# Side-chain swaps in an antibody against a YceI family protein

A methionine at the very start of the chain marked the site on the target, a YceI family protein from Cytophagales. The binder was an antibody Fv, numbered here sequentially along each chain.

Target sequence: MTIIFNYLFTQTRDGFITRVPVRIQAGGLLEKGINLDTFNLNGVDLHQWMGKSLDVDIEGGIYSISGLADQ

Starting Fv: VH: QVQLVQSGAEVKKPGSSVKVSCKASGGSISNSLFSWVRQAPGQGLEYLGYIIVIFAKINYNEKFKGRVTITADKSTSTAYMELSSLRSEDTAVYYCARKLLSSAESGGSLHVWGQGTMVTVSS VL: DVVMTQSPLSLPVTLGQPASISCRSSQSLQRSNGNNYLNWFQQRPGQSPRRLIYKASNRASGVPDRFSGSGSGTDFTLKISRVEAEDVGVYYCMQDRQDPFTFGQGTKLEIK

The predicted pose of the binder on its target:
């Protein structure tokens, strides 16, 4: 399914805060409210995902992000 | 047990609108995705769109763009689909289907289906 | 949109014999996590659809083990190892890899 980045993350000055439990690609679980002090996680520059539609699968309350949605 | 109960059959005139309800049992719908699917008589399944309730995030099938409105009401645990400018080819059974996003069985889509709502569009 | 093509569209089967239904997609249904986002549904006469298989090969709860799904990428198969009278109905594949979700045309399984 397609979900815009800004539904899953809140931008901070130095990074992002998760709004729901997420996994980024093959990464570990990031709980709701975790502060990400970096724009790079698991080989992904999260800054490039801002405002973009993401490819998401939701299972067990976890939003697993595989990358940008095909447009 | 999660169940979806849809509103009753409707007969509508061309050019009017219909709003179908889908009430969920078993608690909050906040962690749910509700899909709408229709089936014309003797035909296959056609996907209309979905809503992710917690975000009020809606994706429509572009084929129905401008005619379909999908909403949800958390206070009544009810999802809605409204189809406007009805034509005779909109005659179909309309299904809601639910994905429980937080359950252990949340893999895949369209996990639980409503009983269907027959909408007949005739003059 | 991802086009889903089922084969055959009509499948007469003798009770107790195997059945096989093919589903092909116009685009890969695989994500980078290796999962294939392909579902199978059964619709018995006069009933709502029921989910059989999700993520290409996982049986939904309460689905008999005579149903199995396989395939990856663009080619998928639903198999029924021994057809029973209750298996009569229409079978649909559906992709949930990409919006909008799309169905195959359906395969009508009949006993004879």
């Amino acid at each position: 399914m397609t979900i815009i980045f800004n539904y899953l993350f809140t931008q901070t000055r130095d990074g992002f805060i998760t709004r729901v439990p997420v996994r980024i690609q093959a990464g570990g679980l990031l709980e709701k409210g975790i502060n990400l002090d970096t724009f790079n996680l698991n080989g992904v520059d999260l800054h490039q995902w801002m405002g973009k539609s993401l490819d998401v699968d939701i299972e067990g309350g976890i939003y697993s992000i595989s990358g940008l949605a095909d447009q | 047990q999660v169940q979806l109960v849809q509103s009753g059959a409707e007969v509508k005139k061309p050019g009017s609108s219909v709003k179908v309800s889908c009430k969920a049992s078993g608690g909050s719908i906040s962690n749910s995705l509700f899909s709408w699917v229709r089936q014309a008589p003797g035909q296959g399944l056609e996907y209309l769109g979905y809503i992710i309730v917690i975000f009020a995030k809606i994706n429509y099938n572009e084929k129905f763009k401008g005619r379909v409105t999908i909403t949800a009401d958390k206070s009544t645990s009810t999802a809605y689909m409204e189809l406007s400018s009805l034509r005779s080819e909109d005659t179909a059974v309309y299904y809601c289907a639910r994905k429980l996003l937080s359950s252990a069985e949340s893999g895949g889509s369209l996990h639980v289906w409503g009983q269907g709502t027959m909408v007949t569009v005739s003059s | 949109d991802v086009v889903m093509t089922q084969s055959p569209l009509s499948l007469p089967v003798t009770l107790g014999q195997p059945a096989s239904i093919s589903c092909r997609s116009s685009q890969s249904l695989q994500r980078s996590n290796g999962n294939n986002y392909l579902n199978w549904f059964q619709q018995r006469p006069g009933q709502s659809p029921r989910r059989l298989i999700y993520k290409a090969s996982n049986r939904a709860s309460g689905v008999p083990d005579r149903f199995s799904g396989s395939g990856s990428g663009t080619d998928f198969t639903l198999k029924i190892s021994r057809v029973e009278a209750e298996d009569v109905g229409v079978y649909y594949c559906m992709q949930d890899r990409q919006d909008p979700f799309t169905f195959g045309q359906g395969t009508k399984l009949e006993i004879k």

All structures and effects on binding were computed predictions, and none was measured in a laboratory. Each mutant was built on the best design so far, called the template.

## Light-chain Arg97Tyr

Light-chain Arg97, in CDR-L3, became tyrosine. Its contacts were unknown, because the starting Fv could not be placed reliably on the target. The mutant complex was predicted to be looser than the template's, and the swap was dropped. Its placement was also uncertain, leaving the loss unexplained.

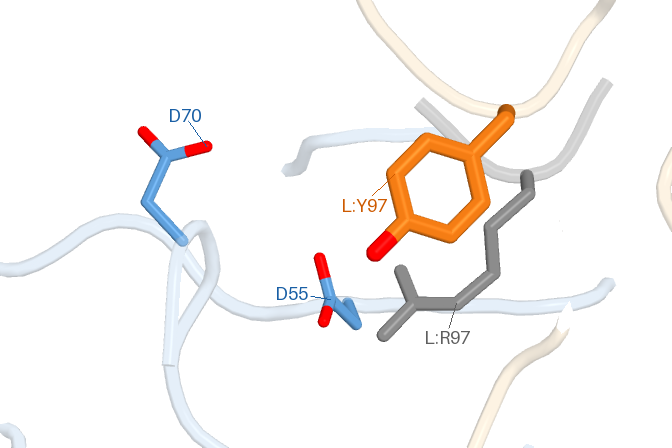
Light-chain Arg97Tyr with target Asp55 and Asp70, showing the old side chain in gray, the new in orange and target residues in blue. Here and below, any dashes link polar atoms that lie close in one sampled model; the discussion ignores those that don't recur across predictions.

## Light-chain Arg31His and Asp99Tyr

Arg31 in CDR-L1 and Asp99 in CDR-L3, neither with assignable contacts, traded charged side chains for aromatic ones. The pair made the Fv a looser binder in the prediction and was set aside. No trustworthy arrangement emerged to show which swap mattered.

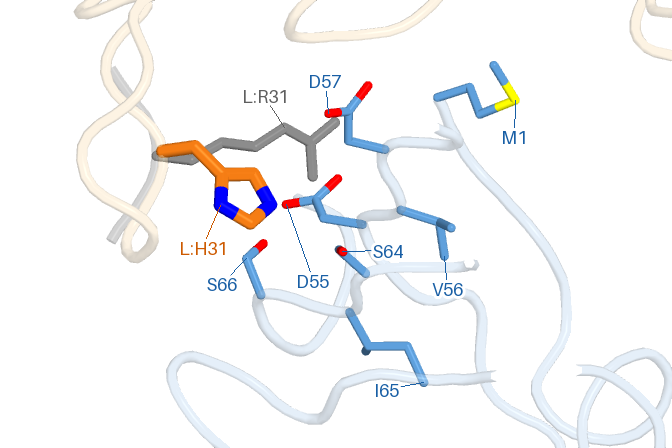
Light-chain Arg31His with target residues including Met1, Asp55, Asp57 and Ser66.

## Heavy-chain Phe55Thr and Leu101Pro

Two hydrophobic residues with no established partners were replaced, Phe55 in CDR-H2 and Leu101 in CDR-H3. When introduced into the template, the swaps impaired predicted binding, so neither was kept. Threonine offers less nonpolar surface and proline restricts the backbone, but the complex was too uncertain to support either explanation.

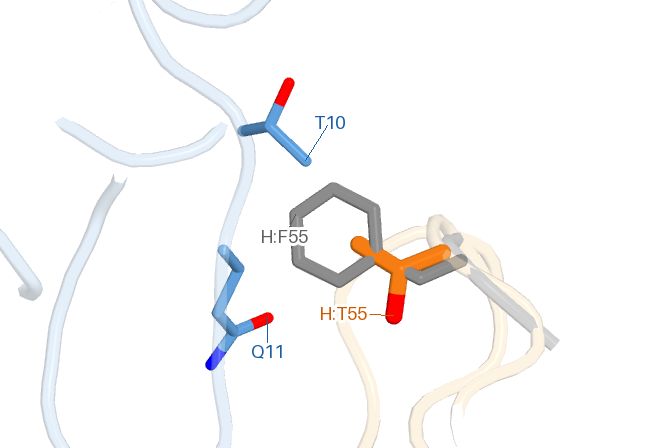
Heavy-chain Phe55Thr with target Thr10 and Gln11, the old binder laid onto the new pose.

## Light-chain Asp99Arg

This swap reversed the charge of Asp99 in CDR-L3, whose surroundings were still undefined. Predicted affinity was compromised, and the starting Fv remained the template. Again there were no dependable contacts from which to infer a cause.

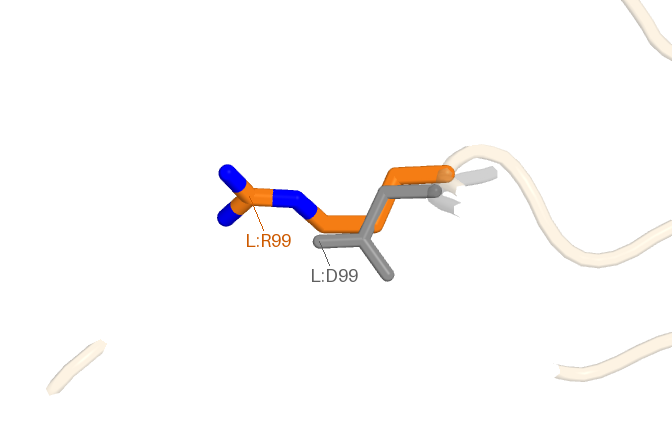
Light-chain Asp99Arg, the old binder laid onto the new pose, with no target residue close enough to draw.

## Heavy-chain Lys57Met

Lys57 in CDR-H2, also without known contacts, became methionine. The resulting complex was predicted to be tighter, and this mutant became the template.

The Fv now took a well-defined position, with heavy-chain Met57 resting against target Ile3 in a strand and Tyr7 in a helix. Methionine is long and flexible like lysine but uncharged, so it probably covered this hydrophobic patch without the cost of pulling a charge out of water.

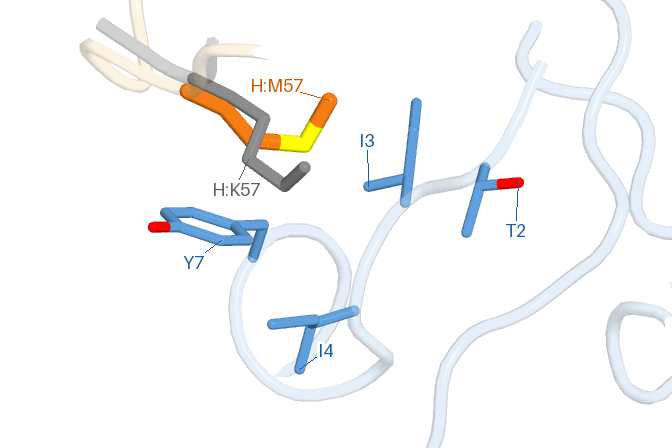
Heavy-chain Lys57Met with target Thr2, Ile3, Ile4 and Tyr7.

## Heavy-chain Phe55Leu

Phe55 in CDR-H2 lay against target Tyr7, Leu8, Val20 and Tyr63. Swapping it for leucine was expected to make a tighter binder, and the change was carried forward.

Leu55 kept target Tyr7 and Leu8, gave up Val20 and Tyr63, and reached Ile3. Heavy-chain Ile52 shifted from target Ile3 to Met1. Light-chain Arg31 left target Val56 and Asp57 for Asp55, while light-chain Asn35 gained a hydrogen bond to Asp57. The smaller side chain may have let both chains settle more comfortably.

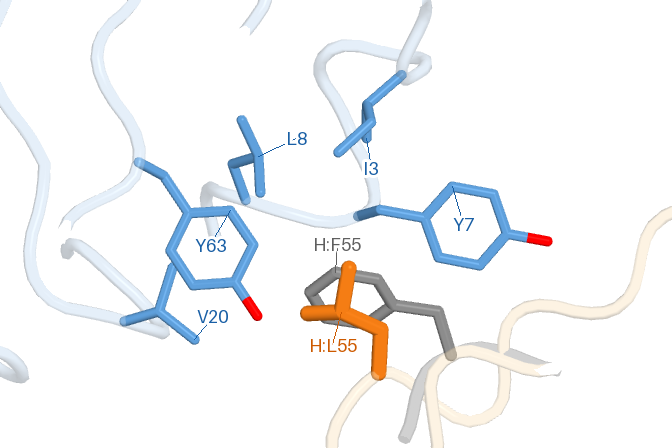
Heavy-chain Phe55Leu with target Ile3, Tyr7, Leu8, Val20 and Tyr63.

## Heavy-chain Tyr50Pro, Ser102Ala and Ser103Thr with light-chain Arg31Trp

Before these swaps, heavy-chain Tyr50 pressed on target Met1, Ser102 grazed Gly60 and Gly61, and Ser103 grazed Gly60. Light-chain Arg31 hydrogen-bonded to target Thr2 and formed a salt bridge with Asp55. Together the swaps severely impaired modelled binding and were discarded.

The Fv adopted a different pose. Heavy-chain Pro50 met target Ala26, Ala102 brushed Asp57, and Thr103 had no lasting partner, while light-chain Trp31 lay against target Leu29, Glu31 and Ile62. Losing aromatic packing and a charge pair together may have undermined the earlier arrangement.

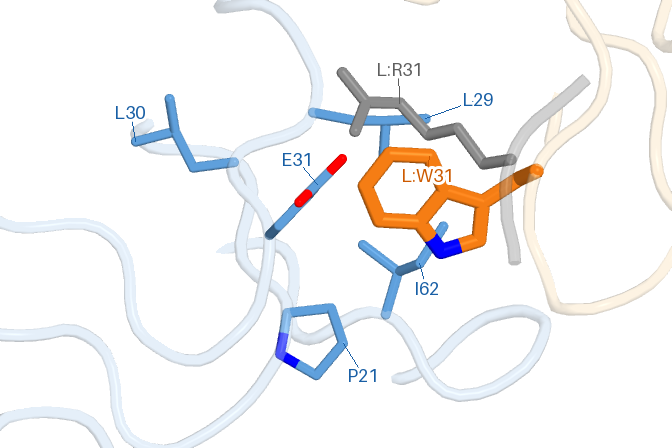
Light-chain Arg31Trp with target residues including Leu29, Glu31 and Ile62, the old binder laid onto the new pose.

## Heavy-chain Tyr50Val and Ile52Asn with light-chain Ser32His and Asn33Tyr

Heavy-chain Tyr50 and Ile52 both leaned on target Met1. Light-chain Ser32 skimmed target Asp55, Ser66 and Asp70, and its neighbour Asn33 hydrogen-bonded to Asp57. With all four replaced, predicted affinity was badly compromised, and the template stood.

The mutant could no longer be placed with confidence. Less hydrophobic cover for Met1 and crowding in CDR-L1 were plausible causes, but could not be separated.

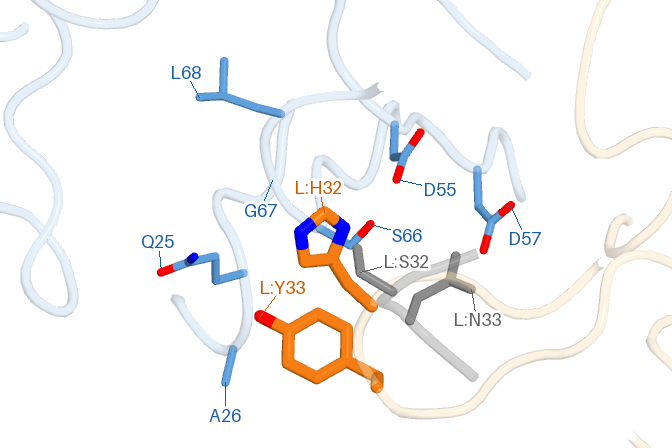
Light-chain Ser32His and Asn33Tyr with target residues including Asp55, Asp57 and Ser66.

## Heavy-chain Ile54Leu and Ser109Leu

Ile54 in CDR-H2 only brushed target Tyr63, and Ser109 in CDR-H3 had no consistent contact. With leucine at both positions, the complex was computed to be tighter, and the mutant became the template.

Leu54 lightly touched target Val20 and Tyr63, while Leu109 still lacked a steady partner. These small differences did not explain the gain or single out either swap.

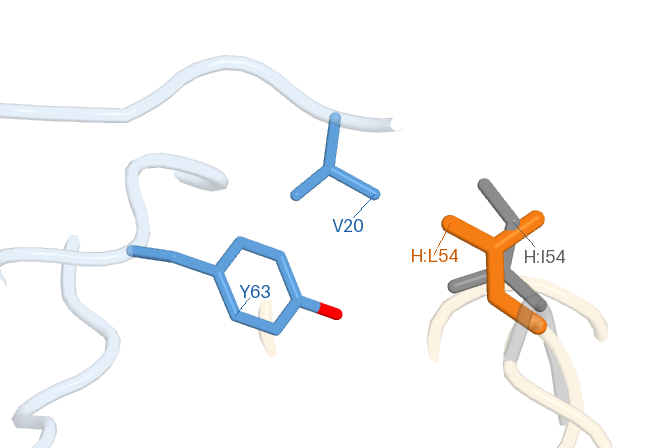
Heavy-chain Ile54Leu with target Val20 and Tyr63.

## Heavy-chain Ser102Arg

Ser102 in CDR-H3 sat at the fringe of target Gly60 and Gly61. Arginine there made the Fv neither tighter nor looser in the prediction, so serine stayed.

Arg102 made the same glancing contacts. Heavy-chain Ile52 gained packing against target Ile3, but heavy-chain Ser103 lost a backbone hydrogen bond to Gly60. The changes may have offset each other, and the added charge found no partner.

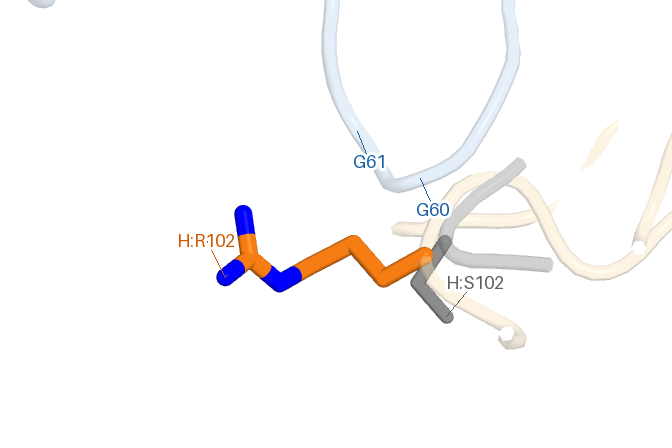
Heavy-chain Ser102Arg with target Gly60 and Gly61.

## Heavy-chain Leu33Ile, Leu55Met and Leu101Ser with light-chain Tyr37His

In the template, heavy-chain Leu33 in CDR-H1 contacted target Met1, and Leu55 contacted Ile3, Tyr7 and Tyr63. Heavy-chain Leu101 lay against target Ile58 and made a backbone hydrogen bond with Gly61. Light-chain Tyr37 both touched and hydrogen-bonded to target Asp57. Introducing the four swaps greatly impaired predicted binding, and none was retained.

Heavy-chain Ile33 still reached target Met1, but Met55 lost Ile3, and Ser101 kept only its backbone bond. Light-chain His37 scarcely reached target Asp57, which also lost its bond to light-chain Asn33. New packing by heavy-chain Ile52 on target Ile3 and heavy-chain Lys99 on Ile58 apparently could not make up for losses in both the hydrophobic and polar regions.

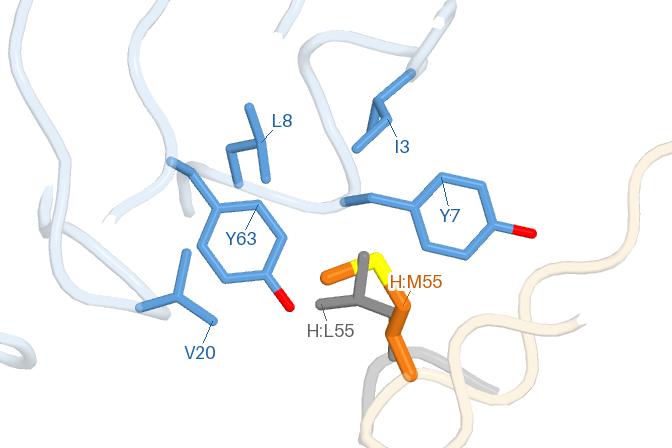
Heavy-chain Leu55Met with target Ile3, Tyr7, Leu8, Val20 and Tyr63.

## Light-chain Arg31Asn

Asparagine replaced Arg31, which had a hydrogen bond to target Thr2 and a salt bridge with Asp55. Predicted affinity was essentially unaltered, and the template kept its arginine.

Asn31 hydrogen-bonded to target Ser66, as did light-chain Ser32. Light-chain Asn33 also turned to Ser66, giving up its bond to Asp57. Meanwhile light-chain Arg97 formed a salt bridge with target Asp55, suggesting that nearby polar residues could compensate for the missing arginine.

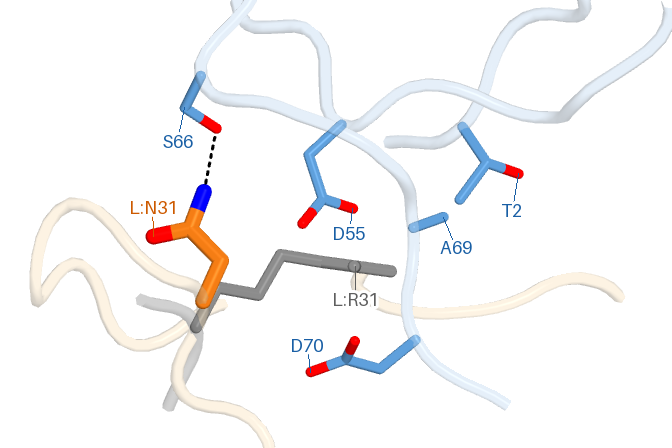
Light-chain Arg31Asn with target Thr2, Asp55, Ser66, Ala69 and Asp70.

## Heavy-chain Asn31His, Leu100Asp and His111Asp with light-chain Phe101Trp

These swaps fell in CDR-H1, CDR-H3 and CDR-L3, at residues with no sustained target contact. The mutant complex was predicted to be tighter than the template's, and all four were carried forward.

None of the new residues held a steady contact either, so direct interactions did not explain the result. An effect on loop shape or chain pairing was possible, but no individual swap could be credited.

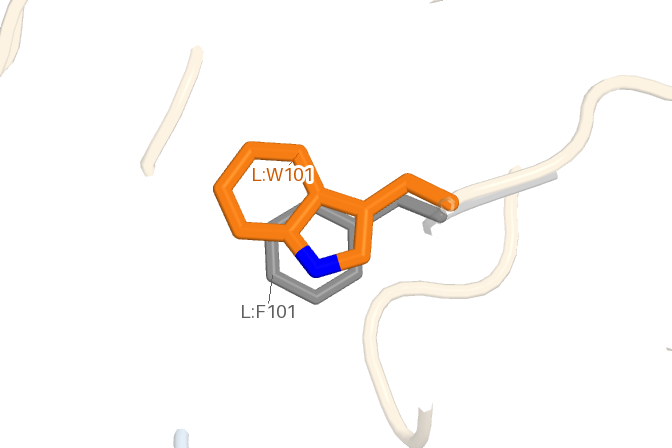
Light-chain Phe101Trp, with no target residue close enough to draw.

## Heavy-chain Ile52Phe

Ile52 in CDR-H2 rested on target Met1. Swapping it for phenylalanine was predicted to make a far looser binder, so isoleucine stayed.

The ring contacted target Ile58 and Tyr63 instead of Met1. Heavy-chain Leu55 lost target Leu8 and Tyr63, and heavy-chain Leu109, which reached Met1 in this template, lost that contact. The bulkier residue probably disrupted its neighbours' packing, a reminder that hydrophobic side chains also have to fit.

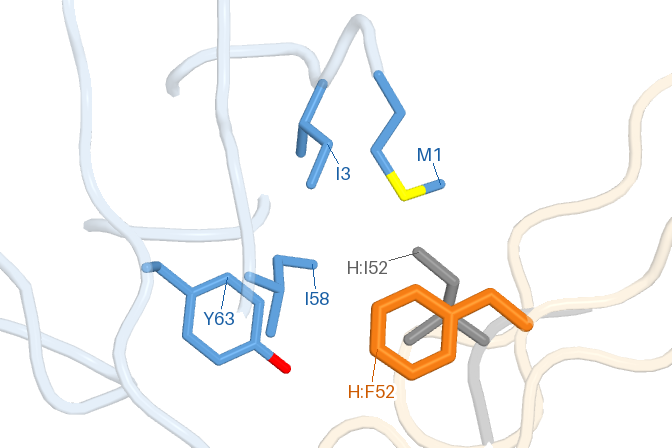
Heavy-chain Ile52Phe with target Met1, Ile3, Ile58 and Tyr63.

## Heavy-chain Leu101Val, Ser103Gln and Leu109Trp with light-chain Lys55Arg

Heavy-chain Leu101 and Ser103 made backbone hydrogen bonds to target Gly61 and Gly60, respectively. Leu101 also touched target Ile58, and heavy-chain Leu109 touched Met1. Light-chain Lys55, in CDR-L2, formed a salt bridge with target Asp57. When introduced together, the swaps impaired computed binding and were dropped.

Val101 and Gln103 preserved their predecessors' contacts, and Trp109 added target Ile58 to Met1. Light-chain Arg55, however, had no stable partner despite keeping the positive charge. The lost salt bridge was a plausible cause, though it was not tested alone.

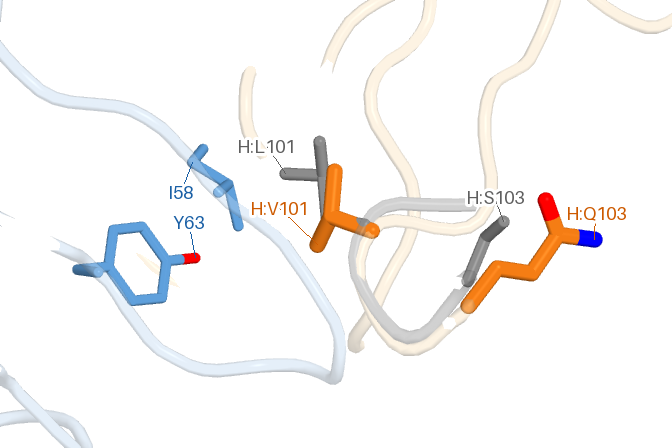
Heavy-chain Leu101Val and Ser103Gln with target Ile58 and Tyr63.

## Heavy-chain Leu55Phe

Leu55, then in contact with target Ile3, Tyr7, Leu8 and Tyr63, reverted to phenylalanine. Predicted affinity was compromised, and leucine was retained.

The ring gained target Val20 but lost Ile3. This agreed with the earlier forward swap and suggested that reaching Ile3 was worth more than reaching Val20.

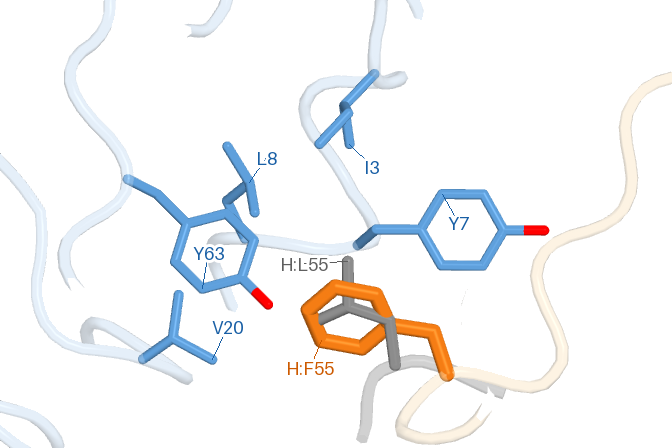
Heavy-chain Leu55Phe with target Ile3, Tyr7, Leu8, Val20 and Tyr63.

## Heavy-chain Leu55Phe and Met57Lys

Both CDR-H2 positions returned to their starting residues. Leu55 and Met57 had shared target Ile3 and Tyr7, with Leu55 also covering Leu8 and Tyr63. The complex was predicted to be far looser, and the template was kept.

Phe55 again traded target Ile3 for Val20, and Lys57 held only Tyr7, so neither covered Ile3. The larger loss than with Leu55Phe alone suggested an added penalty for lysine beside this hydrophobic patch.

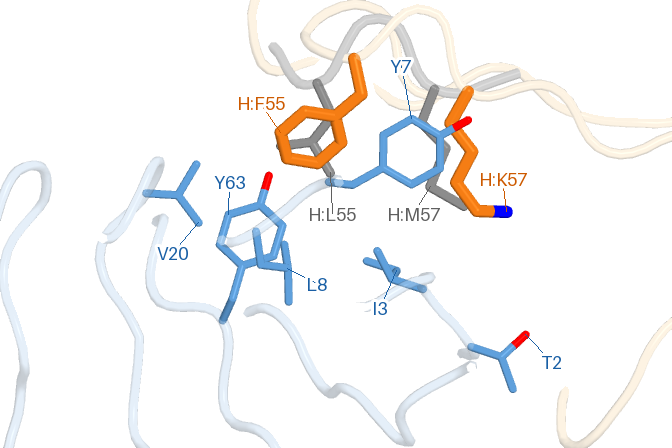
Heavy-chain Leu55Phe and Met57Lys with target Thr2, Ile3, Tyr7, Leu8, Val20 and Tyr63.

## The resulting design

The best design overall carried heavy-chain Asn31His, Ile54Leu, Phe55Leu, Lys57Met, Leu100Asp, Ser109Leu and His111Asp, plus light-chain Phe101Trp. It was predicted to bind far better than the starting Fv, through a confidently modelled interface.

Final Fv: VH: QVQLVQSGAEVKKPGSSVKVSCKASGGSISHSLFSWVRQAPGQGLEYLGYIIVLLAMINYNEKFKGRVTITADKSTSTAYMELSSLRSEDTAVYYCARKDLSSAESGGLLDVWGQGTMVTVSS VL: DVVMTQSPLSLPVTLGQPASISCRSSQSLQRSNGNNYLNWFQQRPGQSPRRLIYKASNRASGVPDRFSGSGSGTDFTLKISRVEAEDVGVYYCMQDRQDPWTFGQGTKLEIK

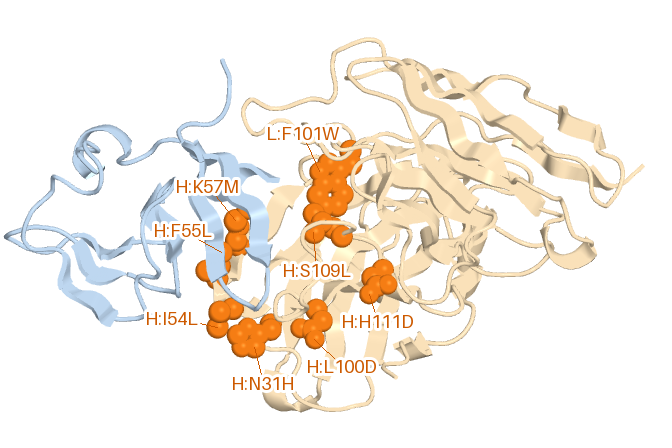
The whole final complex, with the target in pale blue, the binder in pale orange and side chains that differ from the start as orange spheres.

## What the target wanted from a binder

The predictions favored closely fitted hydrophobic side chains on the heavy chain. The clearest evidence was for Leu55 and Met57, which together covered target Ile3, Tyr7, Leu8 and Tyr63. Heavy-chain Leu33, Tyr50, Ile52 and Leu109 surrounded target Met1. In CDR-H3, Leu101 and Ser106 lay against target Ile58 and Glu59, while the backbone at positions 101 and 103 bonded to Gly61 and Gly60, links that survived several side-chain changes.

On the light chain, they favored hydrogen-bond donors and positive charges facing the target's aspartates. Asn33, Asn35, Tyr37 and Lys55 gathered around target Asp57, while Arg31 paired with Asp55 and Arg97 with Asp70. Asparagine was tolerated at light-chain position 31, as was arginine at heavy-chain position 102.

The predictions argued against phenylalanine at heavy-chain positions 52 and 55, and lysine at 57. Less certainly, because those swaps came in groups, they also discouraged replacing heavy-chain Tyr50 or Leu101, or disturbing light-chain Tyr37 and Lys55 at target Asp57.